The target is a VOC family protein from Rhodococcus, possibly a single domain of it: MKPSRVNAVVAVVDVDVDVAWYTTFFGRPADRHLPDLAEWRITGDVALQLVLDPYGAGSSMVALEVDGMVGVLADLEHHDIIPETIIDGTATITDPAGNRVRITALNP

The starting design is a 76-residue minibinder: MLEKIKEAFFGKTERLDLSEKQKEVLKERIQKMHEEMPEKFIEAAKTSEQALINVYLEFRKIFEKELEKVKKELPQ

Predicted structure:
Amino acid sequence: MKPSRVNAVVAVVDVDVDVAWYTTFFGRPADRHLPDLAEWRITGDVALQLVLDPYGAGSSMVALEVDGMVGVLADLEHHDIIPETIIDGTATITDPAGNRVRITALNP
Amino acid sequence: MLEKIKEAFFGKTERLDLSEKQKEVLKERIQKMHEEMPEKFIEAAKTSEQALINVYLEFRKIFEKELEKVKKELPQ
Repeated sequence: MKPSRVNAVVAVVDVDVDVAWYTTFFGRPADRHLPDLAEWRITGDVALQLVLDPYGAGSSMVALEVDGMVGVLADLEHHDIIPETIIDGTATITDPAGNRVRITALNP
Repeated sequence: MLEKIKEAFFGKTERLDLSEKQKEVLKERIQKMHEEMPEKFIEAAKTSEQALINVYLEFRKIFEKELEKVKKELPQ
């Protein structure tokens, strides 16, 4: 088994609500936006996808490593995205569907 | 970095349900904090990313305290 790409799949209740939130979170529009799916491409081989799945909504977790963590935290604060916790250099944020997004410094 | 943090909390102040006088006083206190903290950020930057995060968290805690003081001292 030799996959060429991998996606982080995040289950949501309302794609449009979460698209608005993740557009603010990433600071750019989705690369794909369909009625039941939205996608931000992180690299050529990795994407984050929102998928309409009310059954699974709130159970997903994605871990992101970022460069310039304080700058990221300030940008999020500016847009009223406040982490629930910031512990040991890890910020944990909840999206509108209740899923968890963790952010850590790429090179602590 | 310090300018970006100040602008974030200025923006936050404008979005809060506060009187214009409350917003004016809170922004003045944020500006004072921004002027008094550069040494902490410089030293933290020489140390680690975690040290920078801790200085940011201190700034946010002080902002929250100043917000509560403004609400208490200058009720709407």

The site centers on a target helix that runs from nonpolar Met69, Val70, Leu73 and Ala74 to polar Asp75, Glu77 and His78, with strands and loops alongside. The binder meets it with its first and third helices. All structures and binding effects described here are computed, and none has been measured. Each variant is compared with the working design, the best one so far.

## Gly11 to Met

Q: Gly11 lies in the binder's first helix. What happens when it becomes Met?

A: The variant is predicted to bind better. Glycine only grazes the target's His78, whereas methionine packs against it, probably because its flexible, nonpolar chain can settle along the ring. The binder's Ala8 and Arg15 also gain contacts with the target's Glu77. Met11 joins the working design.

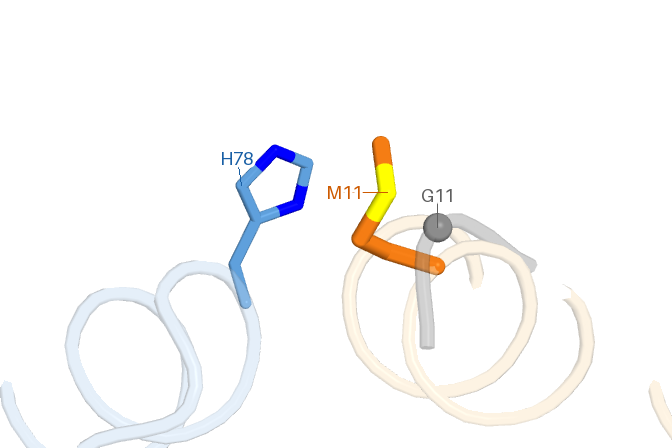
Gly11 to Met beside His78, with the old side chain in gray, the new one in orange and target residues in blue. Dashes in these pictures mark polar contacts in a single prediction; the text counts only contacts that most of the models share.

## Ala8 to Gly

Q: How does the binder fare with Ala8, in the same helix, changed to Gly?

A: It is predicted to bind far more weakly. Alanine's methyl group rests on the target's Glu77 and His78, which glycine hardly reaches. The binder's Tyr56 and Arg60 also lose their polar links to Glu77, suggesting that this small group helps seat both helices. Ala8 stays.

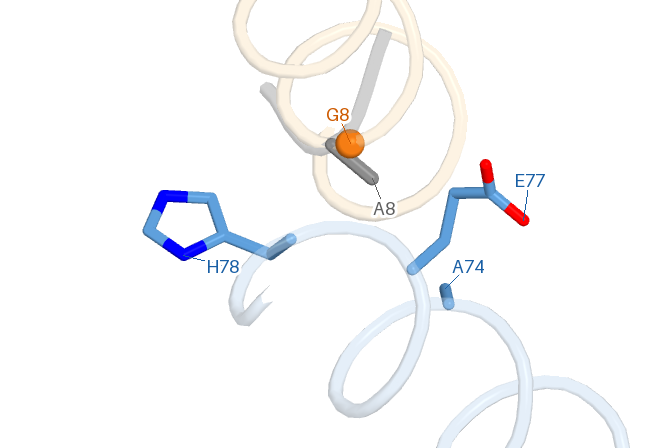
Ala8 to Gly, with the target's Ala74, Glu77 and His78.

## Tyr56 to Asn

Q: What does Tyr56 to Asn do in the binder's third helix?

A: This substitution is computed to be highly unfavorable. Tyrosine covers the target's Val70, Leu73 and Ala74 and hydrogen-bonds to Glu77. Short, polar asparagine probably cannot cover that nonpolar patch, though the variant yields no reliable model of the complex to confirm this.

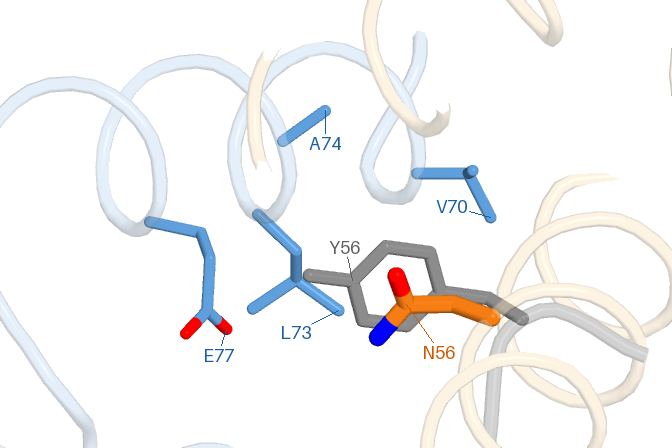
Tyr56 to Asn, laid onto the earlier design's pose, with the target's Val70, Leu73, Ala74 and Glu77.

## Lys4 to Leu

Q: Near the start of the first helix, what follows from changing Lys4 to Leu?

A: The result is a much poorer predicted binder. Lysine lies against the target's Asp75 and forms a salt bridge with it, while leucine merely brushes Ala74. The position appears to need reach and positive charge.

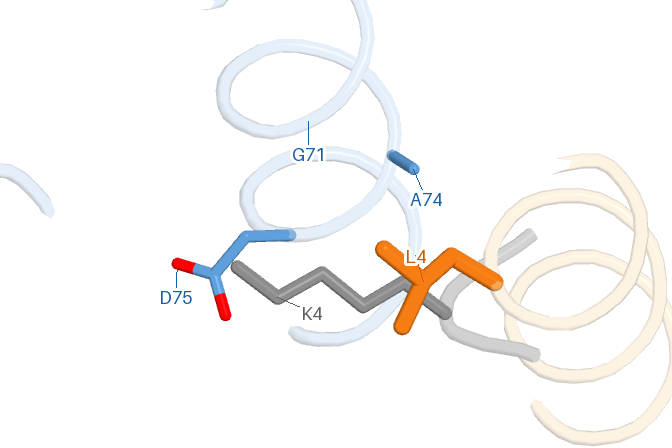
Lys4 to Leu, with the target's Gly71, Ala74 and Asp75.

## Arg15 to Thr

Q: And Arg15 to Thr, farther along that helix?

A: It is predicted to weaken binding greatly. Arginine hydrogen-bonds to the backbone of the target's Glu77 and His78, and both packs and forms a salt bridge with Asp80. The variant cannot be docked with confidence, but threonine is presumably too short for these contacts and has no charge to offer.

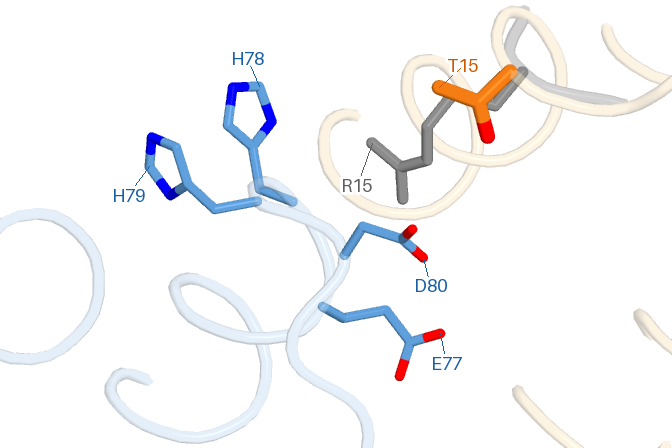
Arg15 to Thr, with the target's Glu77, His78, His79 and Asp80.

## Lys12 to Arg

Q: What is the effect of Lys12 to Arg, also in the first helix?

A: Predicted binding is about the same. Arginine keeps the salt bridge to the target's Glu77 and adds packing on Glu77 and Ile82. Other contacts come and go: the binder's Arg60 gains a hydrogen bond to the backbone of the target's Pro83, while its Arg15 loses the salt bridge to Asp80. Gains and losses may cancel, and Lys12 remains.

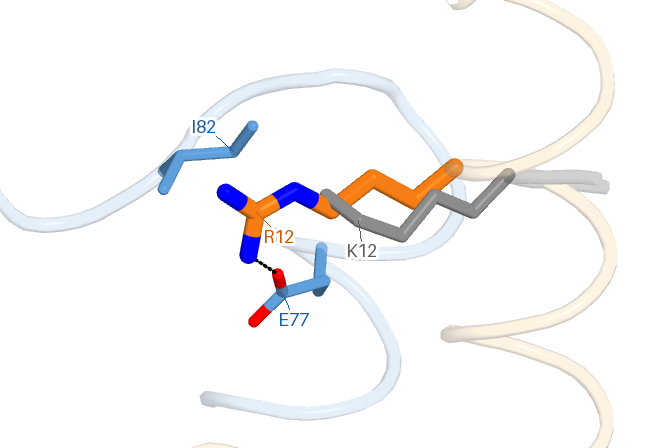
Lys12 to Arg, with the target's Glu77 and Ile82.

## Ile53 to Val

Q: How does Ile53 to Val turn out in the third helix?

A: It is computed to be roughly neutral. Isoleucine packs on the target's Met69, and valine touches both Met69 and Leu73. Either branched, nonpolar side chain seems to suit this greasy spot. The working design keeps Ile53.

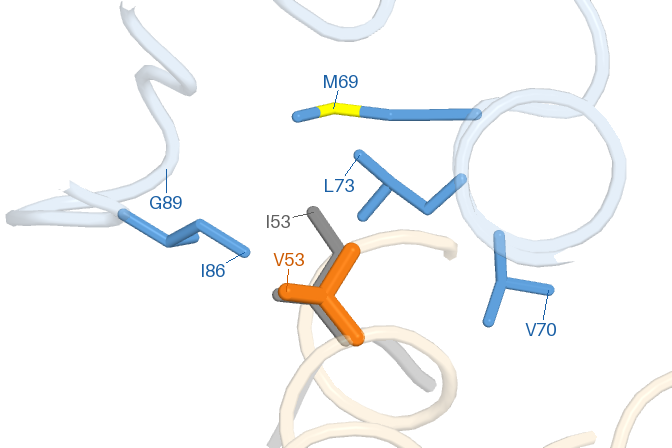
Ile53 to Val, with the target's Met69, Val70, Leu73, Ile86 and Gly89.

## Met11 to Asn

Q: What if the first helix's Met11 becomes Asn?

A: The variant is predicted to bind worse. Asparagine still packs on the target's His78 and adds a hydrogen bond to its backbone, while the binder's Glu49 loses its packing on Met69. The new bond may not repay the cost of pulling an amide out of water and giving up methionine's nonpolar surface. Met11 stays.

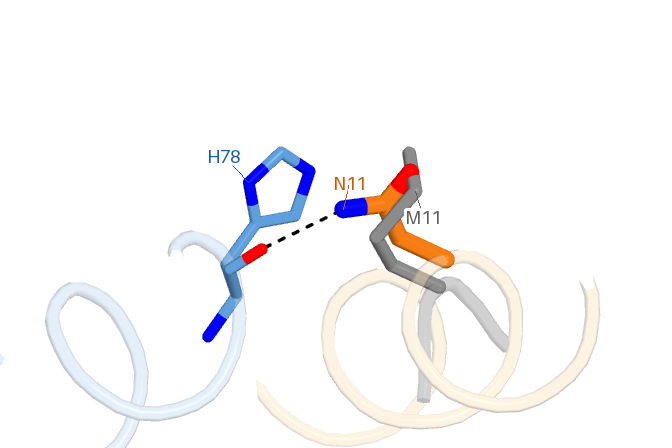
Met11 to Asn, with the target's His78.

## Tyr56 to Met

Q: How does Tyr56 to Met fare in the third helix?

A: It makes a far poorer predicted binder. No dependable binding arrangement emerges to compare with tyrosine's contacts on the target's Val70, Leu73, Ala74 and Glu77. Taken with the asparagine variant, this suggests that nonpolar character alone is insufficient and that the broad, rigid ring matters.

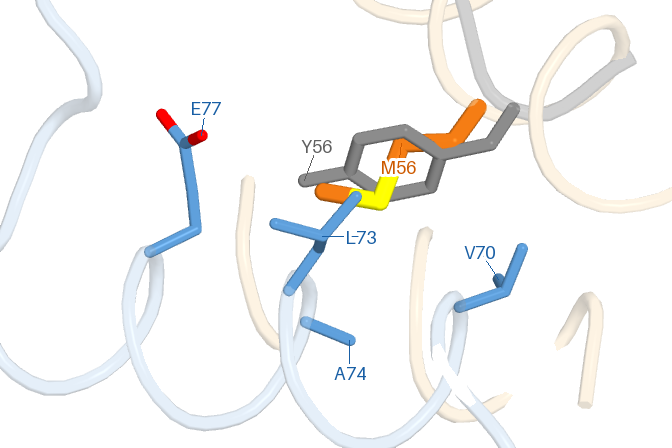
Tyr56 to Met, laid onto the earlier design's pose, with the target's Val70, Leu73, Ala74 and Glu77.

## Ala8 to Arg

Q: Back in the first helix, what comes of Ala8 to Arg?

A: The substitution is computed to be very unfavorable. Alanine sits close against the target's Glu77 and His78, and the variant's placement is uncertain. Although acidic target residues are nearby, there is probably no room for so long a side chain.

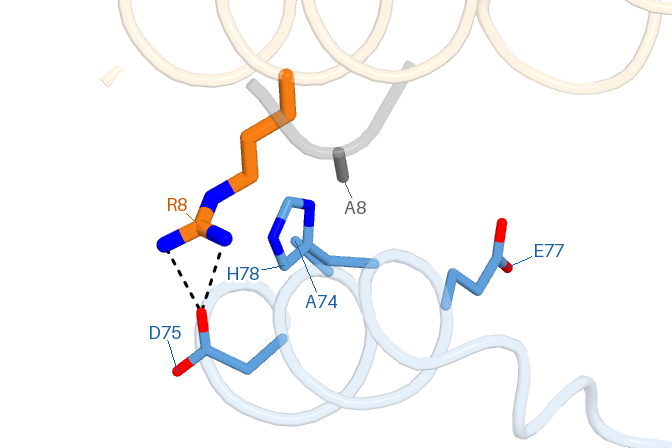
Ala8 to Arg, with the target's Ala74, Asp75, Glu77 and His78.

## Ala8 to Ile

Q: What about Ala8 to Ile at the same spot?

A: This variant is predicted to bind much worse. Alanine's fit against the target's Glu77 and His78 gives way to a complex that cannot be modelled reliably. Isoleucine is nonpolar like alanine, so its bulk, branching close to the backbone, is the likely problem.

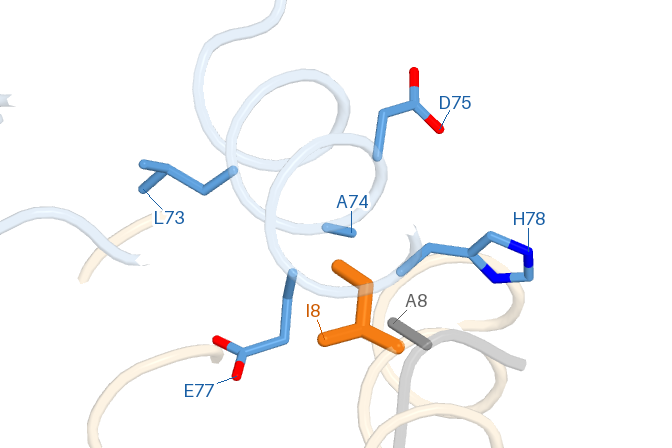
Ala8 to Ile, laid onto the earlier design's pose, with the target's Leu73, Ala74, Asp75, Glu77 and His78.

## Glu49 to Lys

Q: What happens when Glu49, in the third helix, becomes Lys?

A: The change is predicted to weaken binding sharply. Glutamate hydrogen-bonds to the backbone of the target's Met69 and Val70 and packs on Met69, Ala105 and Pro108. Backbone NH groups at the start of a helix welcome a negative hydrogen-bond acceptor, which lysine is not. That is the likely cause, though the variant has no trustworthy docked structure.

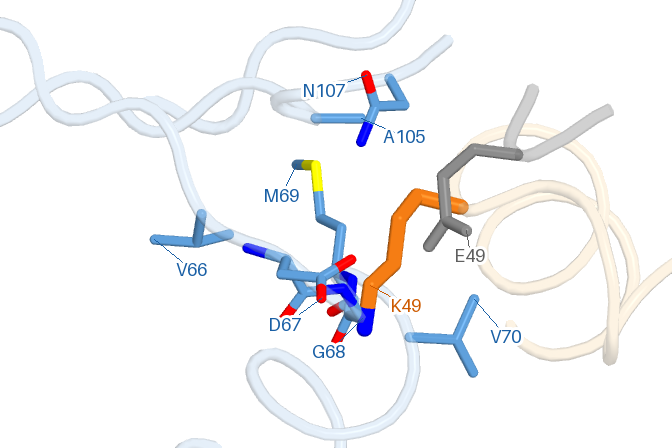
Glu49 to Lys, laid onto the earlier design's pose, with target residues including Gly68, Met69, Val70 and Ala105.

## Ala8 to Tyr

Q: How does the first helix respond to Ala8 to Tyr?

A: The variant is predicted to bind far more weakly. It finds no convincing position on the target, and the ring probably overfills the space that alanine occupies beside Glu77 and His78. With glycine apparently too small and arginine, isoleucine and tyrosine too large, this looks like a gap sized for a methyl group.

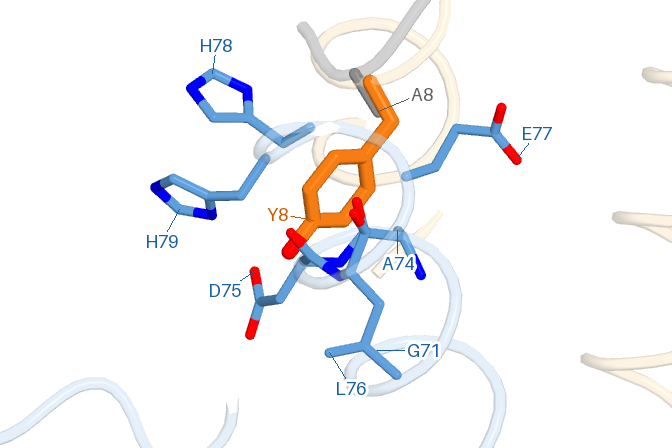
Ala8 to Tyr, laid onto the earlier design's pose, with target residues including Ala74, Asp75, Glu77 and His78.

## Arg60 to Asn

Q: What does Arg60 to Asn do, farther along the third helix?

A: It is computed to be strongly unfavorable. Arginine forms a salt bridge with the target's Glu77, which a short, neutral amide cannot do. The variant's binding geometry is unresolved, but the result suggests that the binder's Lys12 alone is not partner enough for Glu77.

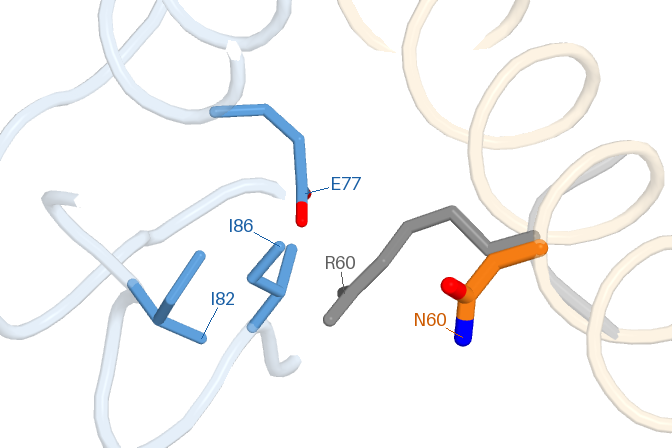
Arg60 to Asn, laid onto the earlier design's pose, with the target's Glu77, Ile82 and Ile86.

## Gln50 to Leu

Q: What follows from Gln50 to Leu in the third helix?

A: This variant is predicted to bind much more tightly. Glutamine hydrogen-bonds to the backbone of the target's Gly89, whereas leucine only skims Asp88, Gly89 and Pro108. The binder's Tyr56 also loses its hydrogen bond to Glu77. These contacts do not explain the gain, though leucine's preference for helices might steady the binder. Leu50 joins Met11 in the working design.

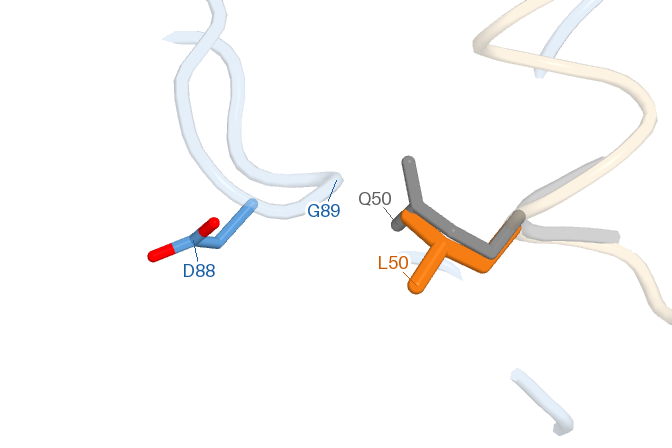
Gln50 to Leu, with the target's Asp88 and Gly89.

## Met11 to Gly

Q: With Leu50 in place, what happens when Met11 returns to Gly?

A: The outcome is a much poorer predicted binder. Methionine's packing on the target's His78 dwindles to a faint touch. That contact, and perhaps a firmer first helix, appears to matter alongside Leu50 as well. Met11 is retained.

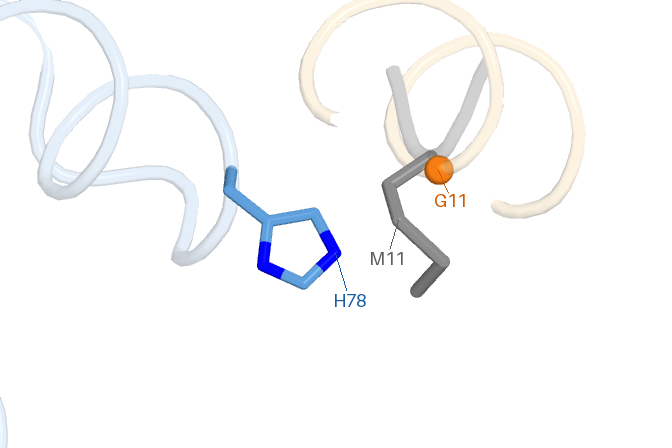
Met11 to Gly, with the target's His78.

## Arg15 to Gln

Q: How does Arg15 to Gln fare in the first helix?

A: It is predicted to bind far worse. Arginine links the backbone of the target's Glu77 and His78 with Asp80, and the glutamine variant gives no credible complex. Like threonine, glutamine can donate hydrogen bonds but is shorter and uncharged. Arginine's reach and charge probably suit the exposed carbonyls at the end of the target helix.

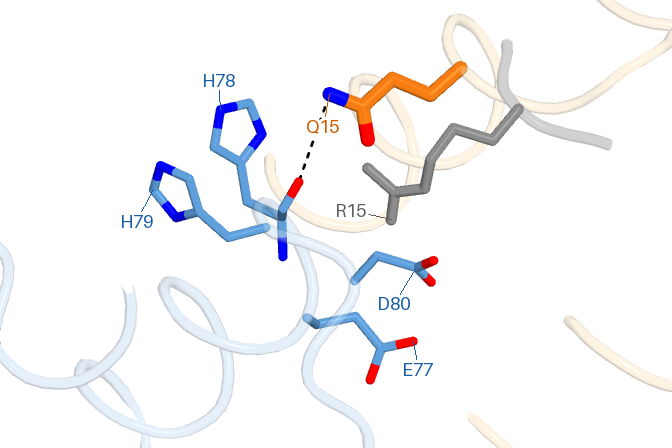
Arg15 to Gln, with the target's Glu77, His78, His79 and Asp80.

## Ala8 to Gly with Leu50

Q: What does Ala8 to Gly do now that the working design carries Leu50?

A: It is again predicted to weaken binding greatly. Alanine here packs on the target's Ala74, Glu77 and His78, all of which glycine scarcely meets. The binder's Leu52 also loses contact with Val70, so the effect once more seems to spread to the third helix.

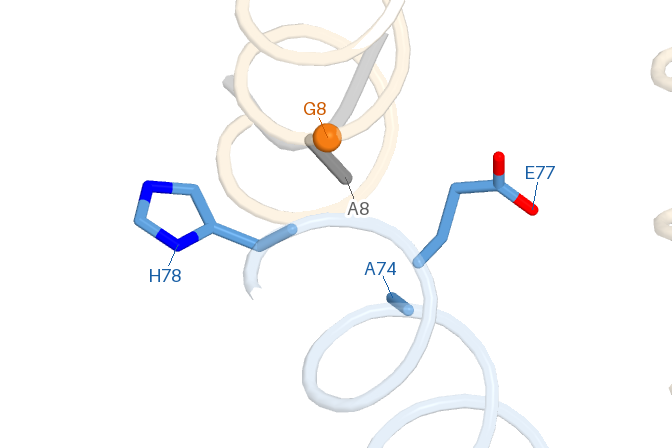
Ala8 to Gly, with the target's Ala74, Glu77 and His78.

## Lys12 to Arg with Leu50

Q: And Lys12 to Arg in this same working design?

A: This time it is computed to be unfavorable. Both side chains form the salt bridge to the target's Glu77, but arginine now adds no packing. Despite gains elsewhere, including Tyr56's restored hydrogen bond, the binder's Arg15 loses its bond to the Glu77 backbone and its salt bridge to Asp80. Arginine at position 12 disturbs Arg15 in both settings, perhaps with less compensation here. Lys12 stays.

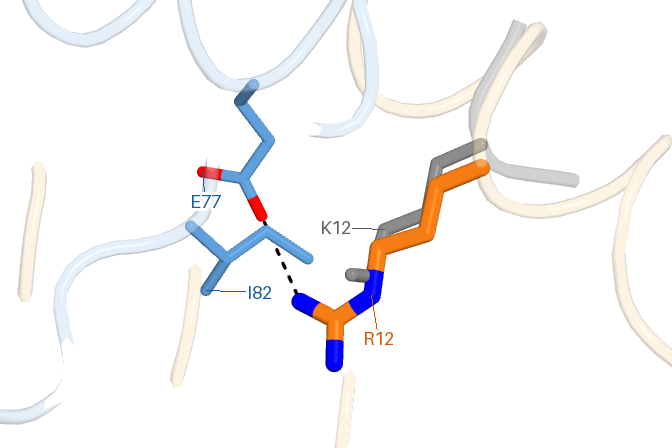
Lys12 to Arg, with the target's Glu77 and Ile82.

## What this target wants

The best design carries Gly11 to Met and Gln50 to Leu. It has a confidently modelled interface and is predicted to bind far better than the starting design.

Its sequence is: MLEKIKEAFFMKTERLDLSEKQKEVLKERIQKMHEEMPEKFIEAAKTSELALINVYLEFRKIFEKELEKVKKELPQ

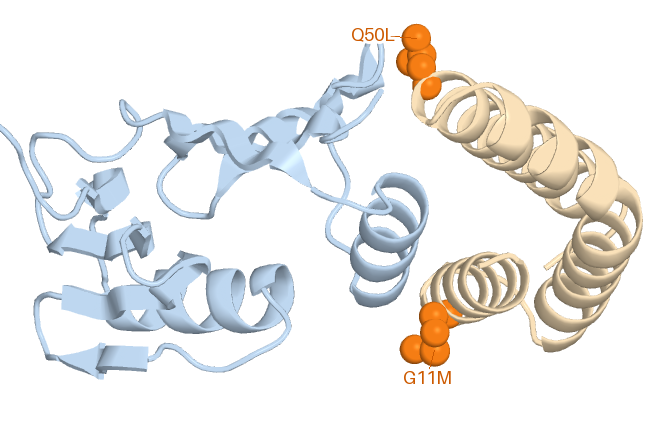
The whole final complex, with the target in pale blue, the binder in pale orange and the side chains that differ from the start as orange spheres.

The predictions favor close packing along the target helix. On the binder, that means Tyr56's ring over the target's Val70, Leu73 and Ala74, alanine at position 8, and methionine at position 11 against His78. Binder position 53 accepts isoleucine or valine beside the target's Met69. Leucine is favored over glutamine at position 50, although it makes little contact.

Around this core, the predictions favor long, positive binder side chains facing the target's acids: Lys4 for Asp75, Lys12 and Arg60 for Glu77, and Arg15 for Asp80 and the backbone at the helix's end. The start of that helix calls for the opposite charge, supplied by the binder's Glu49.

They disfavor glycine at binder positions 8 and 11, bulk at 8, loss of the ring at 56, neutral replacements at 4, 15 and 60, and lysine at 49. Arginine at 12 offers no predicted benefit. Hydrogen bonds alone are a poor guide: Asn11 adds one and is predicted to bind worse, while Leu50 gives one up and is predicted to bind much better.